# Reshaping a nanobody against a Pyrobaculum PaREP1 protein

A glutamate on a helix of the target, a PaREP1 domain containing protein from Pyrobaculum, hydrogen-bonded to a stretch of backbone in the starting nanobody's third binding loop, CDR3. That contact and all the structures and outcomes below were computed, with no experimental confirmation.

Target sequence: MDIVLEKPWKNLKEYVKARLDEAVVELRLALVLLAEGYTRNAAGKAFQAFKSYLAAVAGEQRDKLAASFKDVDRIIAYMPTRAVAKISSTLGLEREGRIALALHQYQYNGPDPEGVMSLYPDRESAKNDICWLAKRLMELIGTEIDTYIKVCNST

Starting nanobody: QVQLVESGGGLVQAGGSLRLSCAASGRTDDIWGMGWFRQAPGKEREFVAVVTVSSGITDYAHSVKGRFTISRDNAKNTVYLQMNSLKPEDTAVYYCAVRVLGDLLGRNFYWGQGTQVTVSS

Backbone model:
């Protein structure tokens, strides 16, 4: 699905709507990948879903961020990975932000039993955090994705 | 600042169908998504379905997927829920809801008054 993305300084309402739509699409993809056992790819999509949601909230909360960033409009528009922790903390999403960044690291490094390159020693620990973040995002966005029940609520 | 009017509820036999409607009026330009929740006696309100205004993305609760279809008429700011293959456990008050921009962290929703759906065996 091709989502038209306006720049936030041109049309903030459309930017926010587009980023929320993007977050839902990315989260749906994360859960499909997780269902197929592709935990690195699922983690990457879960991270991207969080970044899209964060960009939407950041667009609405521009004034809170303006004191912390010199070029706040470009930070909101591009949501660079290095800014995610500070934006998340400023907006009261610190736990979600830390987990999203850990999943981003896991996307590149995979399971690491010795903890050198990733915080997740195995696929199951990464799956648990993907599921946790997915649940949080569904709550924050106000939606429910069927695949979550099949993948994350199994015993 | 957004008013929601539901209609289409009623009594129906198990296996039957109903179509719910919800018309939005007032300040509708901030609406991101329109949808339905339901509440059975003694239970918490639960998500049923949502459709987004711009891209038409739909999501469904697991319990209704394949039986219920959500759709929207952009020109009338109206959302519909087509409910097929109804079961007694679908009995509830169905609430129209809209998610609006402006306070995403506060989960800013507007709610209709609800319409009763009763599915008899």
């Amino acid at each position: 699905m091709d989502i038209v993305l306006e720049k936030p300084w041109k049309n903030l309402k459309e930017y926010v709507k587009a980023r929320l739509d993007e977050a839902v699409v990315e989260l749906r993809l994360a859960l499909v990948l997780l269902a197929e056992g592709y935990t690195r790819n699922a983690a990457g999509k879960a991270f991207q879903a969080f970044k899209s949601y964060l960009a939407a909230v950041a667009g609405e909360q521009r004034d809170k961020l303006a004191a912390s960033f010199k070029d706040v409009d470009r930070i909101i528009a591009y949501m660079p990975t290095r800014a995610v922790a500070k934006i998340s903390s400023t907006l009261g999403l610190e736990r979600e932000g830390r987990i999203a960044l850990a999943l981003h690291q896991y996307q590149y490094n995979g399971p690491d039993p010795e903890g050198v390159m990733s915080l997740y020693p195995d696929r199951e620990s990464a799956k648990n955090d993907i599921c946790w973040l997915a649940k949080r995002l569904m709550e924050l966005i106000g939606t429910e994705i069927d695949t979550y029940i099949k993948v994350c609520n199994s015993t | 600042q957004v008013q929601l009017v539901e209609s289409g509820g009623g009594l129906v036999q198990a296996g039957g169908s109903l179509r719910l409607s919800c018309a939005a009026s007032g300040r509708t330009d901030d609406i991101w998504g329109m949808g339905w929740f339901r509440q059975a006696p003694g239970k918490e309100r639960e998500f049923v379905a949502v459709v987004t205004v711009s891209s038409g993305i739909t999501d469904y609760a697991h319990s209704v997927k394949g039986r219920f279809t959500i759709s929207r008429d952009n020109a009338k700011n109206t959302v519909y829920l087509q409910m097929n293959s109804l079961k007694p456990e679908d009995t509830a008050v169905y609430y129209c809801a809209v998610r609006v921009l402006g306070d995403l962290l506060g989960r800013n929703f507007y709610w209709g008054q609800g319409t009763q759906v009763t599915v008899s065996s």

Residues are numbered sequentially along each chain, not by an antibody scheme. Each round made substitutions in the best binder so far, called the reference, and compared the variant with it.

## Round 1: V53L and R107G

V53 in CDR2 had no lasting target contact. R107 in CDR3 formed a salt bridge with target E139 but lay near target R136, another positive charge. Computationally, the variant bound more favorably than the starting design, and it became the reference.

Neither new residue held a contact, though binder D59 now rested against target I145. Relief of charge repulsion may have helped, but neither substitution was tested alone.

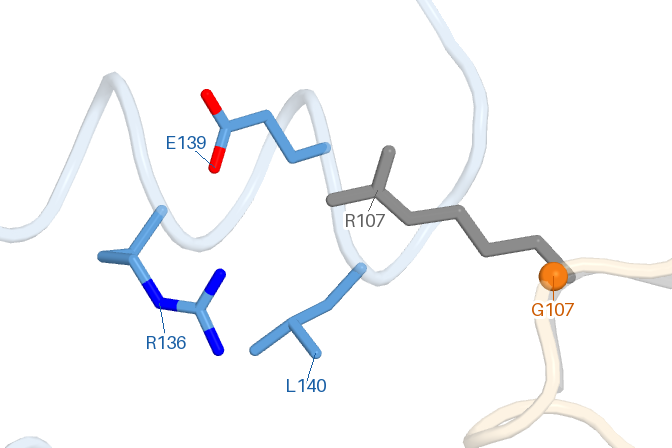
R107G near target R136, E139 and L140, with the old side chain gray, the new one orange and target residues blue. In every panel, a dashed line is a polar contact in that particular model; some don't hold up in repeat predictions, and the text doesn't count them.

## Round 2: L101F and L105E

In CDR3, L101 lay against target K13, V16 and K17, and L105 against target V57 and L93. For predicted binding, the pair was highly detrimental and was dropped.

The binder could no longer be placed reliably. Either a rigid ring at 101 or a charge facing nonpolar side chains at 105 could have been responsible.

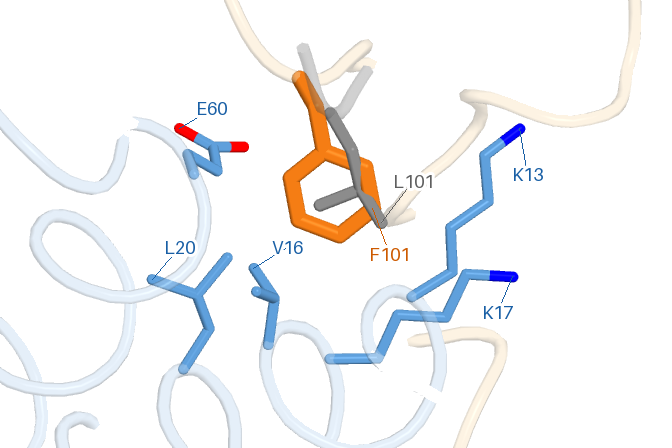
L101F beside target K13, V16 and K17.

## Round 3: L104H

L104 in CDR3 nestled among target L20, A56, V57 and E60, its backbone hydrogen-bonded to that glutamate. Relative to the reference, L104H was predicted to strongly disfavor complex formation and was rejected.

Histidine found no stable partner, and binder D103 lost its backbone bond to target E60. A flat, polar ring probably suited this largely hydrophobic patch poorly.

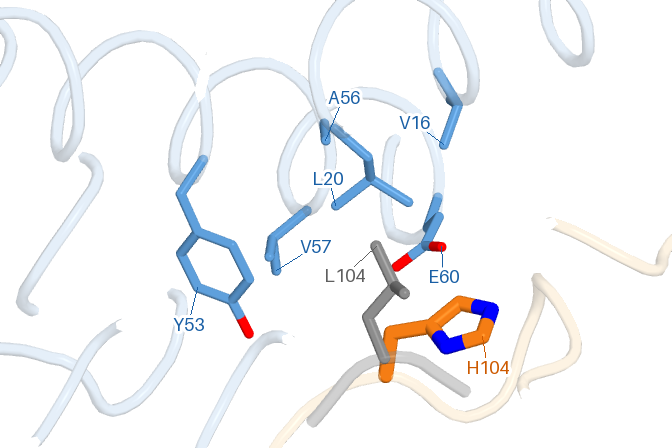
L104H among target L20, A56, V57 and E60.

## Round 4: S55T

S55 in CDR2 hydrogen-bonded to target D21. Following S55T, the target was expected to be bound about as well as before, so serine stayed.

Threonine leaned against that aspartate instead, while binder I57 lost touch with it, perhaps an even trade.

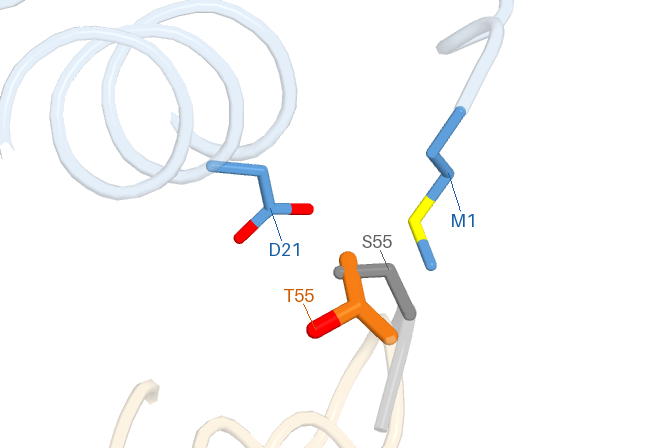
S55T near target M1 and D21.

## Round 5: L101F

This time the CDR3 leucine lying along target K13, V16 and K17 changed alone. The modelled interface was far less stable, and the reference stood.

No dependable binding arrangement emerged, so L101F was disruptive without L105E. Phenylalanine may have fitted the helix surface less well than branched leucine.

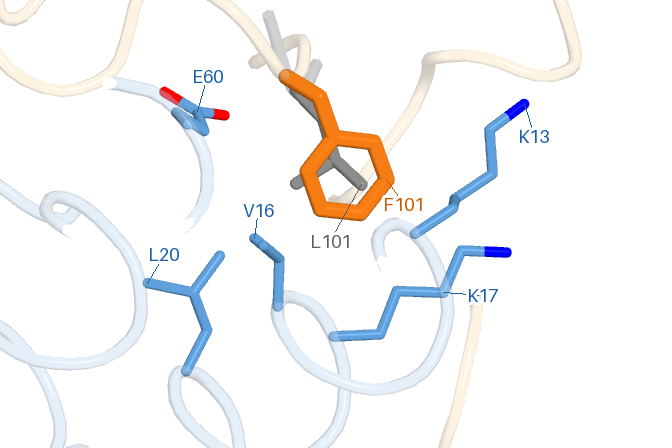
L101F with target K13, V16, K17, L20 and E60.

## Round 6: R99W

R99 in CDR3 hydrogen-bonded to the backbone of target L140 and I141. With tryptophan there, the nanobody was predicted to bind much less readily, and arginine was retained.

The binder shifted, bringing W99 against target L29 and separating binder F47 from target E144. Arginine can donate hydrogen bonds to exposed carbonyls at a helix end, an anchoring role tryptophan probably could not fill.

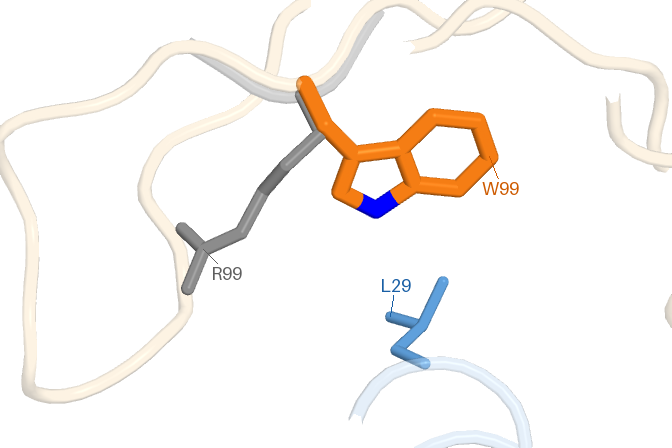
R99W near target L29, with the old binder overlaid on the new pose.

## Round 7: S54D and L101F

S54 in CDR2 hydrogen-bonded to target D21, while binder L101 touched target K13, V16 and K17. Computed binding was far less favorable than for the reference, and neither substitution was kept.

D54 formed a salt bridge with target K17 but approached negatively charged target E14, and binder D29 lost its backbone bond to that lysine. F101 preserved leucine's partners here, yet its solo result made it the likelier cause.

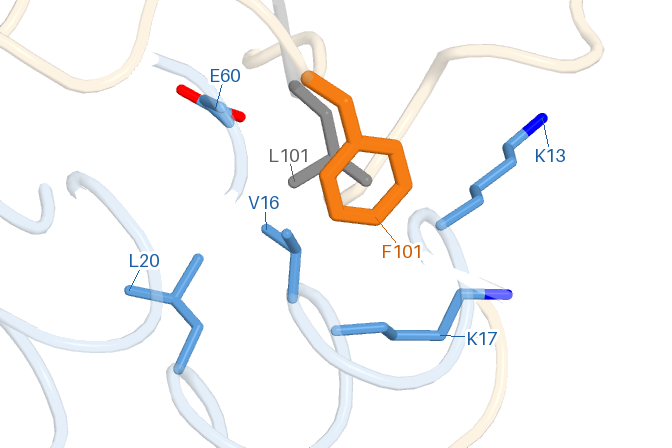
L101F alongside target K13, V16 and K17.

## Round 8: D59N

D59 in CDR2 made a salt bridge with target R28, touched target E144 and I145, and hydrogen-bonded to the backbone of target D146. As far as predicted binding went, D59N was neutral and was not adopted.

Asparagine hydrogen-bonded to target R28 and T143, suggesting that an uncharged polar group could serve here.

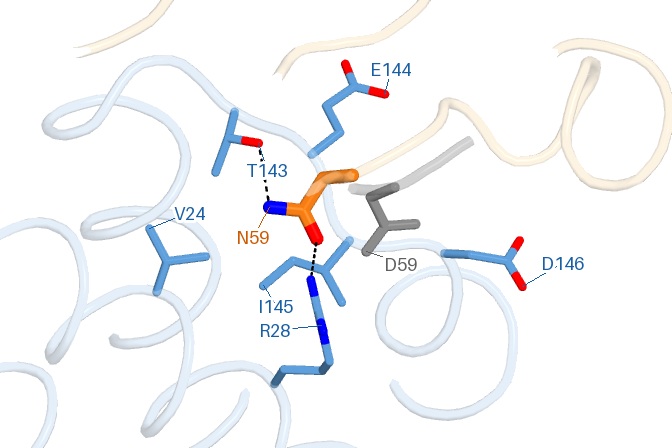
D59N near target R28, T143, E144, I145 and D146.

## Round 9: L101F and L105I

Both CDR3 leucines changed again: L101 against target K13, V16 and K17, and L105 against target V57 and L93. In the prediction, the pair heavily disfavored complex formation, so the reference remained.

The binder's position was too uncertain to read contacts. Keeping 105 hydrophobic apparently could not offset L101F.

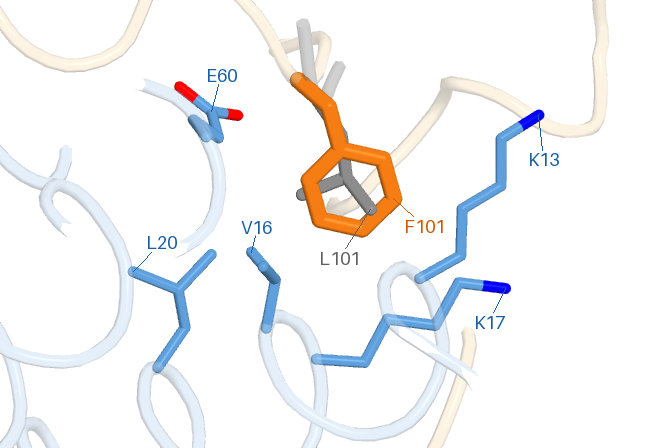
L101F and target residues K13, V16, K17 and L20.

## Round 10: T52F

T52 in CDR2 only grazed target D21. Following T52F, the target was predicted to be bound better, and this variant became the reference.

Phenylalanine reached target V24, I141 and T143, and binder I57 also met that valine. Covering this mostly nonpolar surface probably outweighed the losses, which included hydrogen bonds from binder D29 to target K17 and binder W32 to target D21.

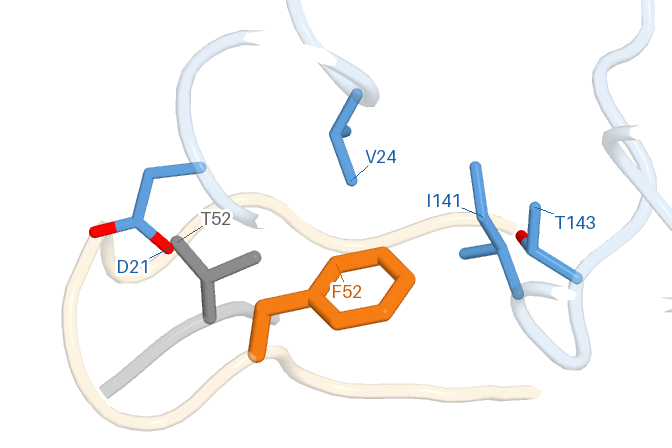
T52F among target D21, V24, I141 and T143.

## Round 11: G33L

G33 in CDR1 made no consistent contact with the target. After G33L, the modelled interface was more stable, and the substitution was carried forward.

Leucine settled against target G142, and the backbone bond from binder D29 to target K17 returned. Binder S55 and T58 also gained hydrogen bonds, to target D21 and R28 respectively. The added side chain plausibly filled a gap beside the target's loop.

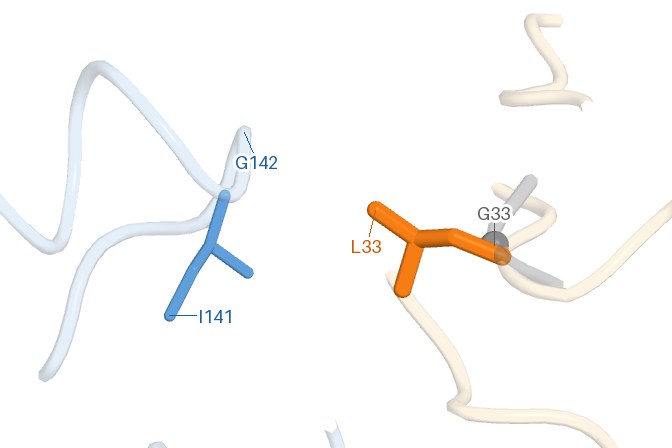
G33L beside target I141 and G142.

## Round 12: F52M and L101W

Binder F52 covered target V24, I141 and T143, and binder L101 met target K13, V16 and K17. With both replaced, the nanobody was predicted to bind less readily, and the pair was discarded.

M52 touched target L20, D21 and V24, while W101 reached target L12, K13, V16 and E60. Binder L33 lost target G142. Weaker packing around that loop may have mattered, though the substitutions' effects could not be separated.

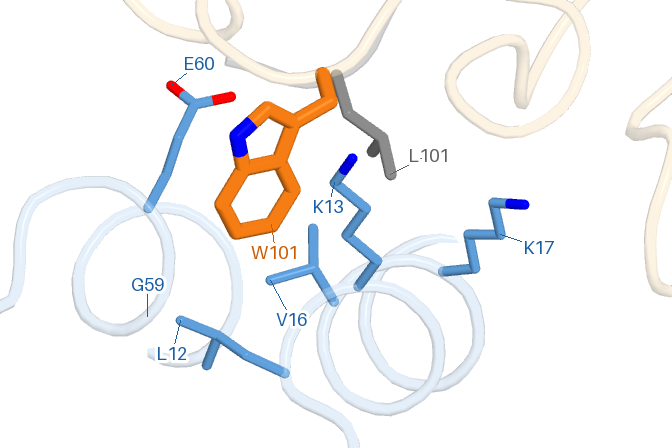
L101W near target L12, K13, V16 and E60.

## Round 13: D30G and W32G

In CDR1, D30 formed a salt bridge with target K13, and W32 rested on target L20 and I141. Computationally, the double glycine variant bound far less favorably and was set aside.

It had no trustworthy placement on the target. Losing a charge pair, losing a large hydrophobic surface and loosening the loop could all have contributed.

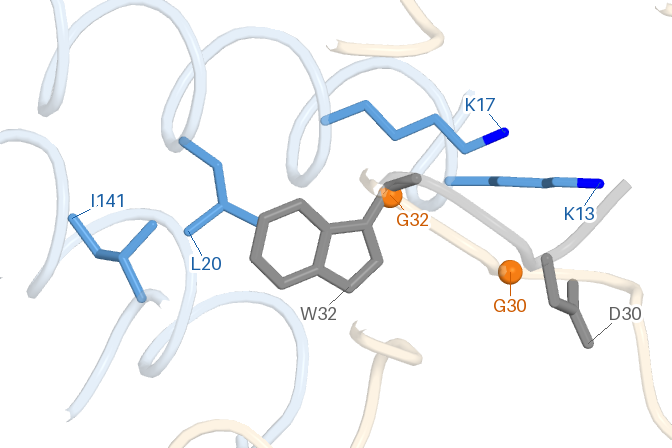
W32G and D30G near target K13, K17, L20 and I141.

## Round 14: F52L and L101I

Binder F52 spanned target V24, I141 and T143, while binder L101 lined target K13, V16 and K17. For predicted binding, these substitutions were detrimental, leaving the reference in place.

L52 touched only target D21 and V24, I101 no longer reached target K13, and binder L33 again lost target G142. Hydrophobicity without the same reach seemed insufficient, though either substitution could have dominated.

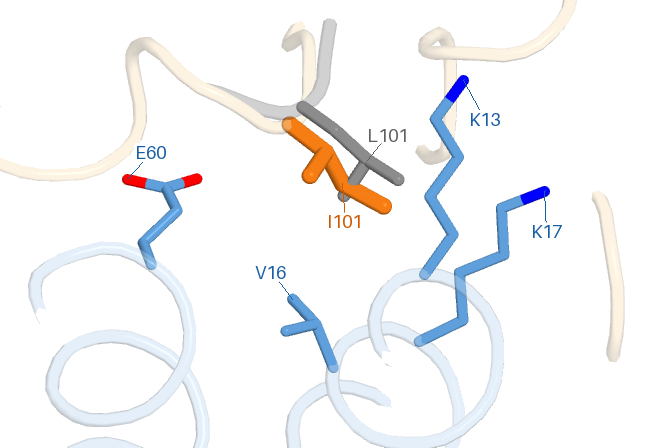
L101I beside target K13, V16, K17 and E60.

## Round 15: G102S and L105I

In CDR3, the G102 backbone hydrogen-bonded to target E60, and L105 contacted target V57 and L93. Relative to the reference, the pair left predicted complex formation essentially unaffected and was not kept.

S102 merely brushed the glutamate, while I105 met target V57, Q61 and L91. Both changes may have been tolerated, or their effects may have cancelled.

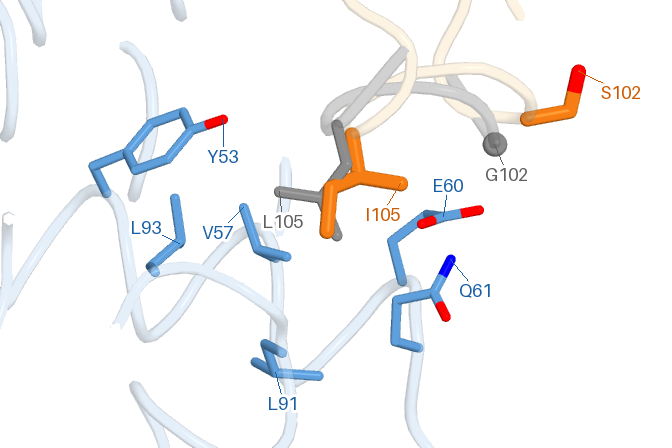
L105I and G102S near target V57, E60, Q61, L91 and L93.

## Round 16: R99G and L101Q

Binder R99 held the backbone of target L140 and I141, and binder L101 sat against target K13, V16 and K17. Following these substitutions, the target was expected to be bound far more weakly, and both were dropped.

The prediction settled on no clear complex. Removing arginine's hydrogen bonds and making a nonpolar contact polar were both plausible causes.

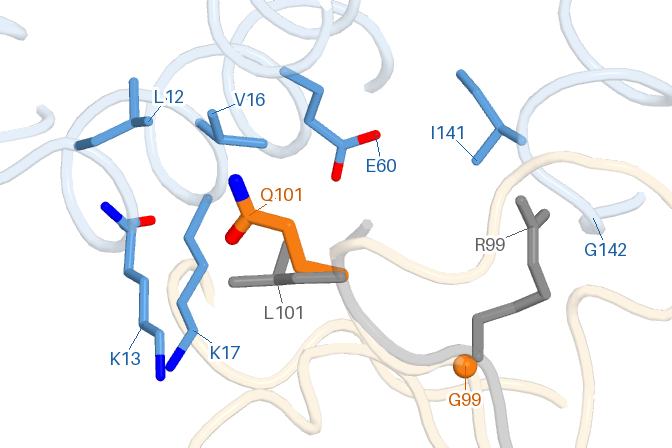
L101Q and R99G overlaid on the earlier design's pose, near target K13, V16, K17 and I141.

## Round 17: S54N

By now, S54 in CDR2 only skimmed target K17 and D21. After S54N, the modelled interface was about as stable as before, and serine remained.

Asparagine lay against the lysine and hydrogen-bonded to the aspartate. These added contacts did not explain the unchanged result.

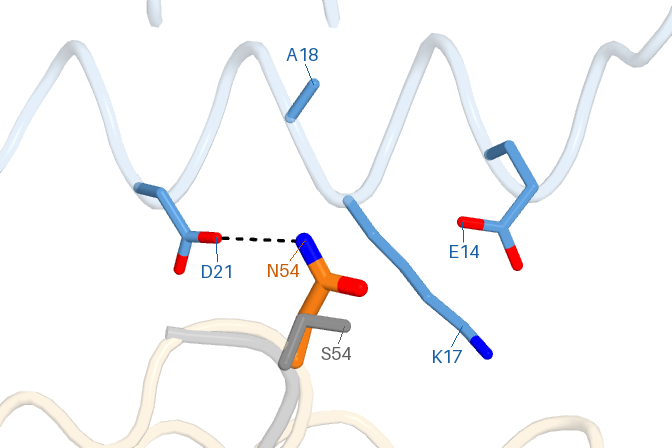
S54N near target E14, K17, A18 and D21.

## Round 18: D29I and R99Y

The backbone of D29 in CDR1 hydrogen-bonded to target K17, while binder R99 engaged the backbone of target L140 and I141. Carrying both substitutions, the nanobody was predicted to bind far less readily, so neither was retained.

Its contacts could not be assigned with confidence. The other replacements of R99 pointed toward the lost arginine, although D29I was never isolated.

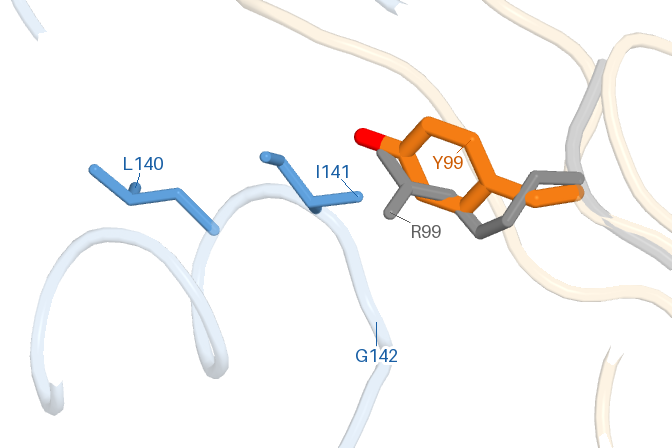
R99Y overlaid on the earlier design's pose, beside target L140, I141 and G142.

## The final design: G33L, T52F, V53L and R107G

The best design was the reference established in round 11. Its interface was confidently modelled, and its predicted binding was far better than at the start.

Final nanobody: QVQLVESGGGLVQAGGSLRLSCAASGRTDDIWLMGWFRQAPGKEREFVAVVFLSSGITDYAHSVKGRFTISRDNAKNTVYLQMNSLKPEDTAVYYCAVRVLGDLLGGNFYWGQGTQVTVSS

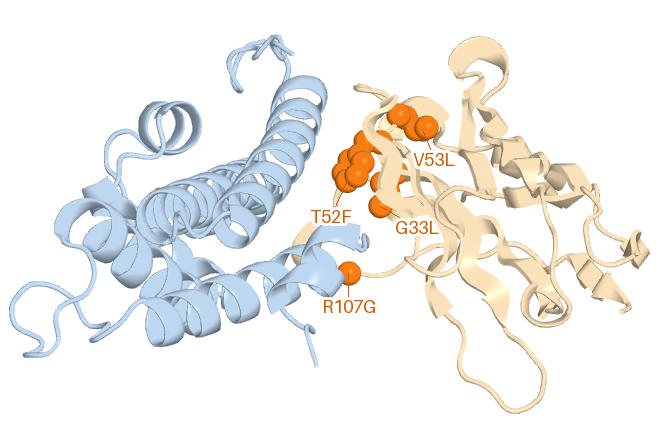
The whole final complex, with the target pale blue, the binder pale orange and side chains that differ from the start as orange spheres.

## What this target wants from a binder

The predictions favored leucine at binder 104, against target L20, A56 and V57, with the nearby CDR3 backbone bonded to target E60. They also favored leucine at binder 101, along target K13, V16 and K17, and arginine at binder 99, reaching the backbone of target L140 and I141. Every variant altering one of these positions fared worse, and L104H, L101F and R99W each caused a large predicted loss alone.

The individually demonstrated gains came from adding hydrophobic side chains where the binder had made little contact: phenylalanine at 52, over target V24, I141 and T143, and leucine at 33, against target G142. Binder L53 and G107 helped as a pair, possibly by removing a positive charge near target R136.

The predictions allowed more freedom at binder 54, 55 and 59, which accepted similar polar residues facing target D21 and R28, and they tolerated G102S with L105I. They argued against stripping binder D30 and W32 together, and against assuming that any hydrophobic residue could replace another. Along these helices, shape and reach appeared to matter as much as nonpolar character.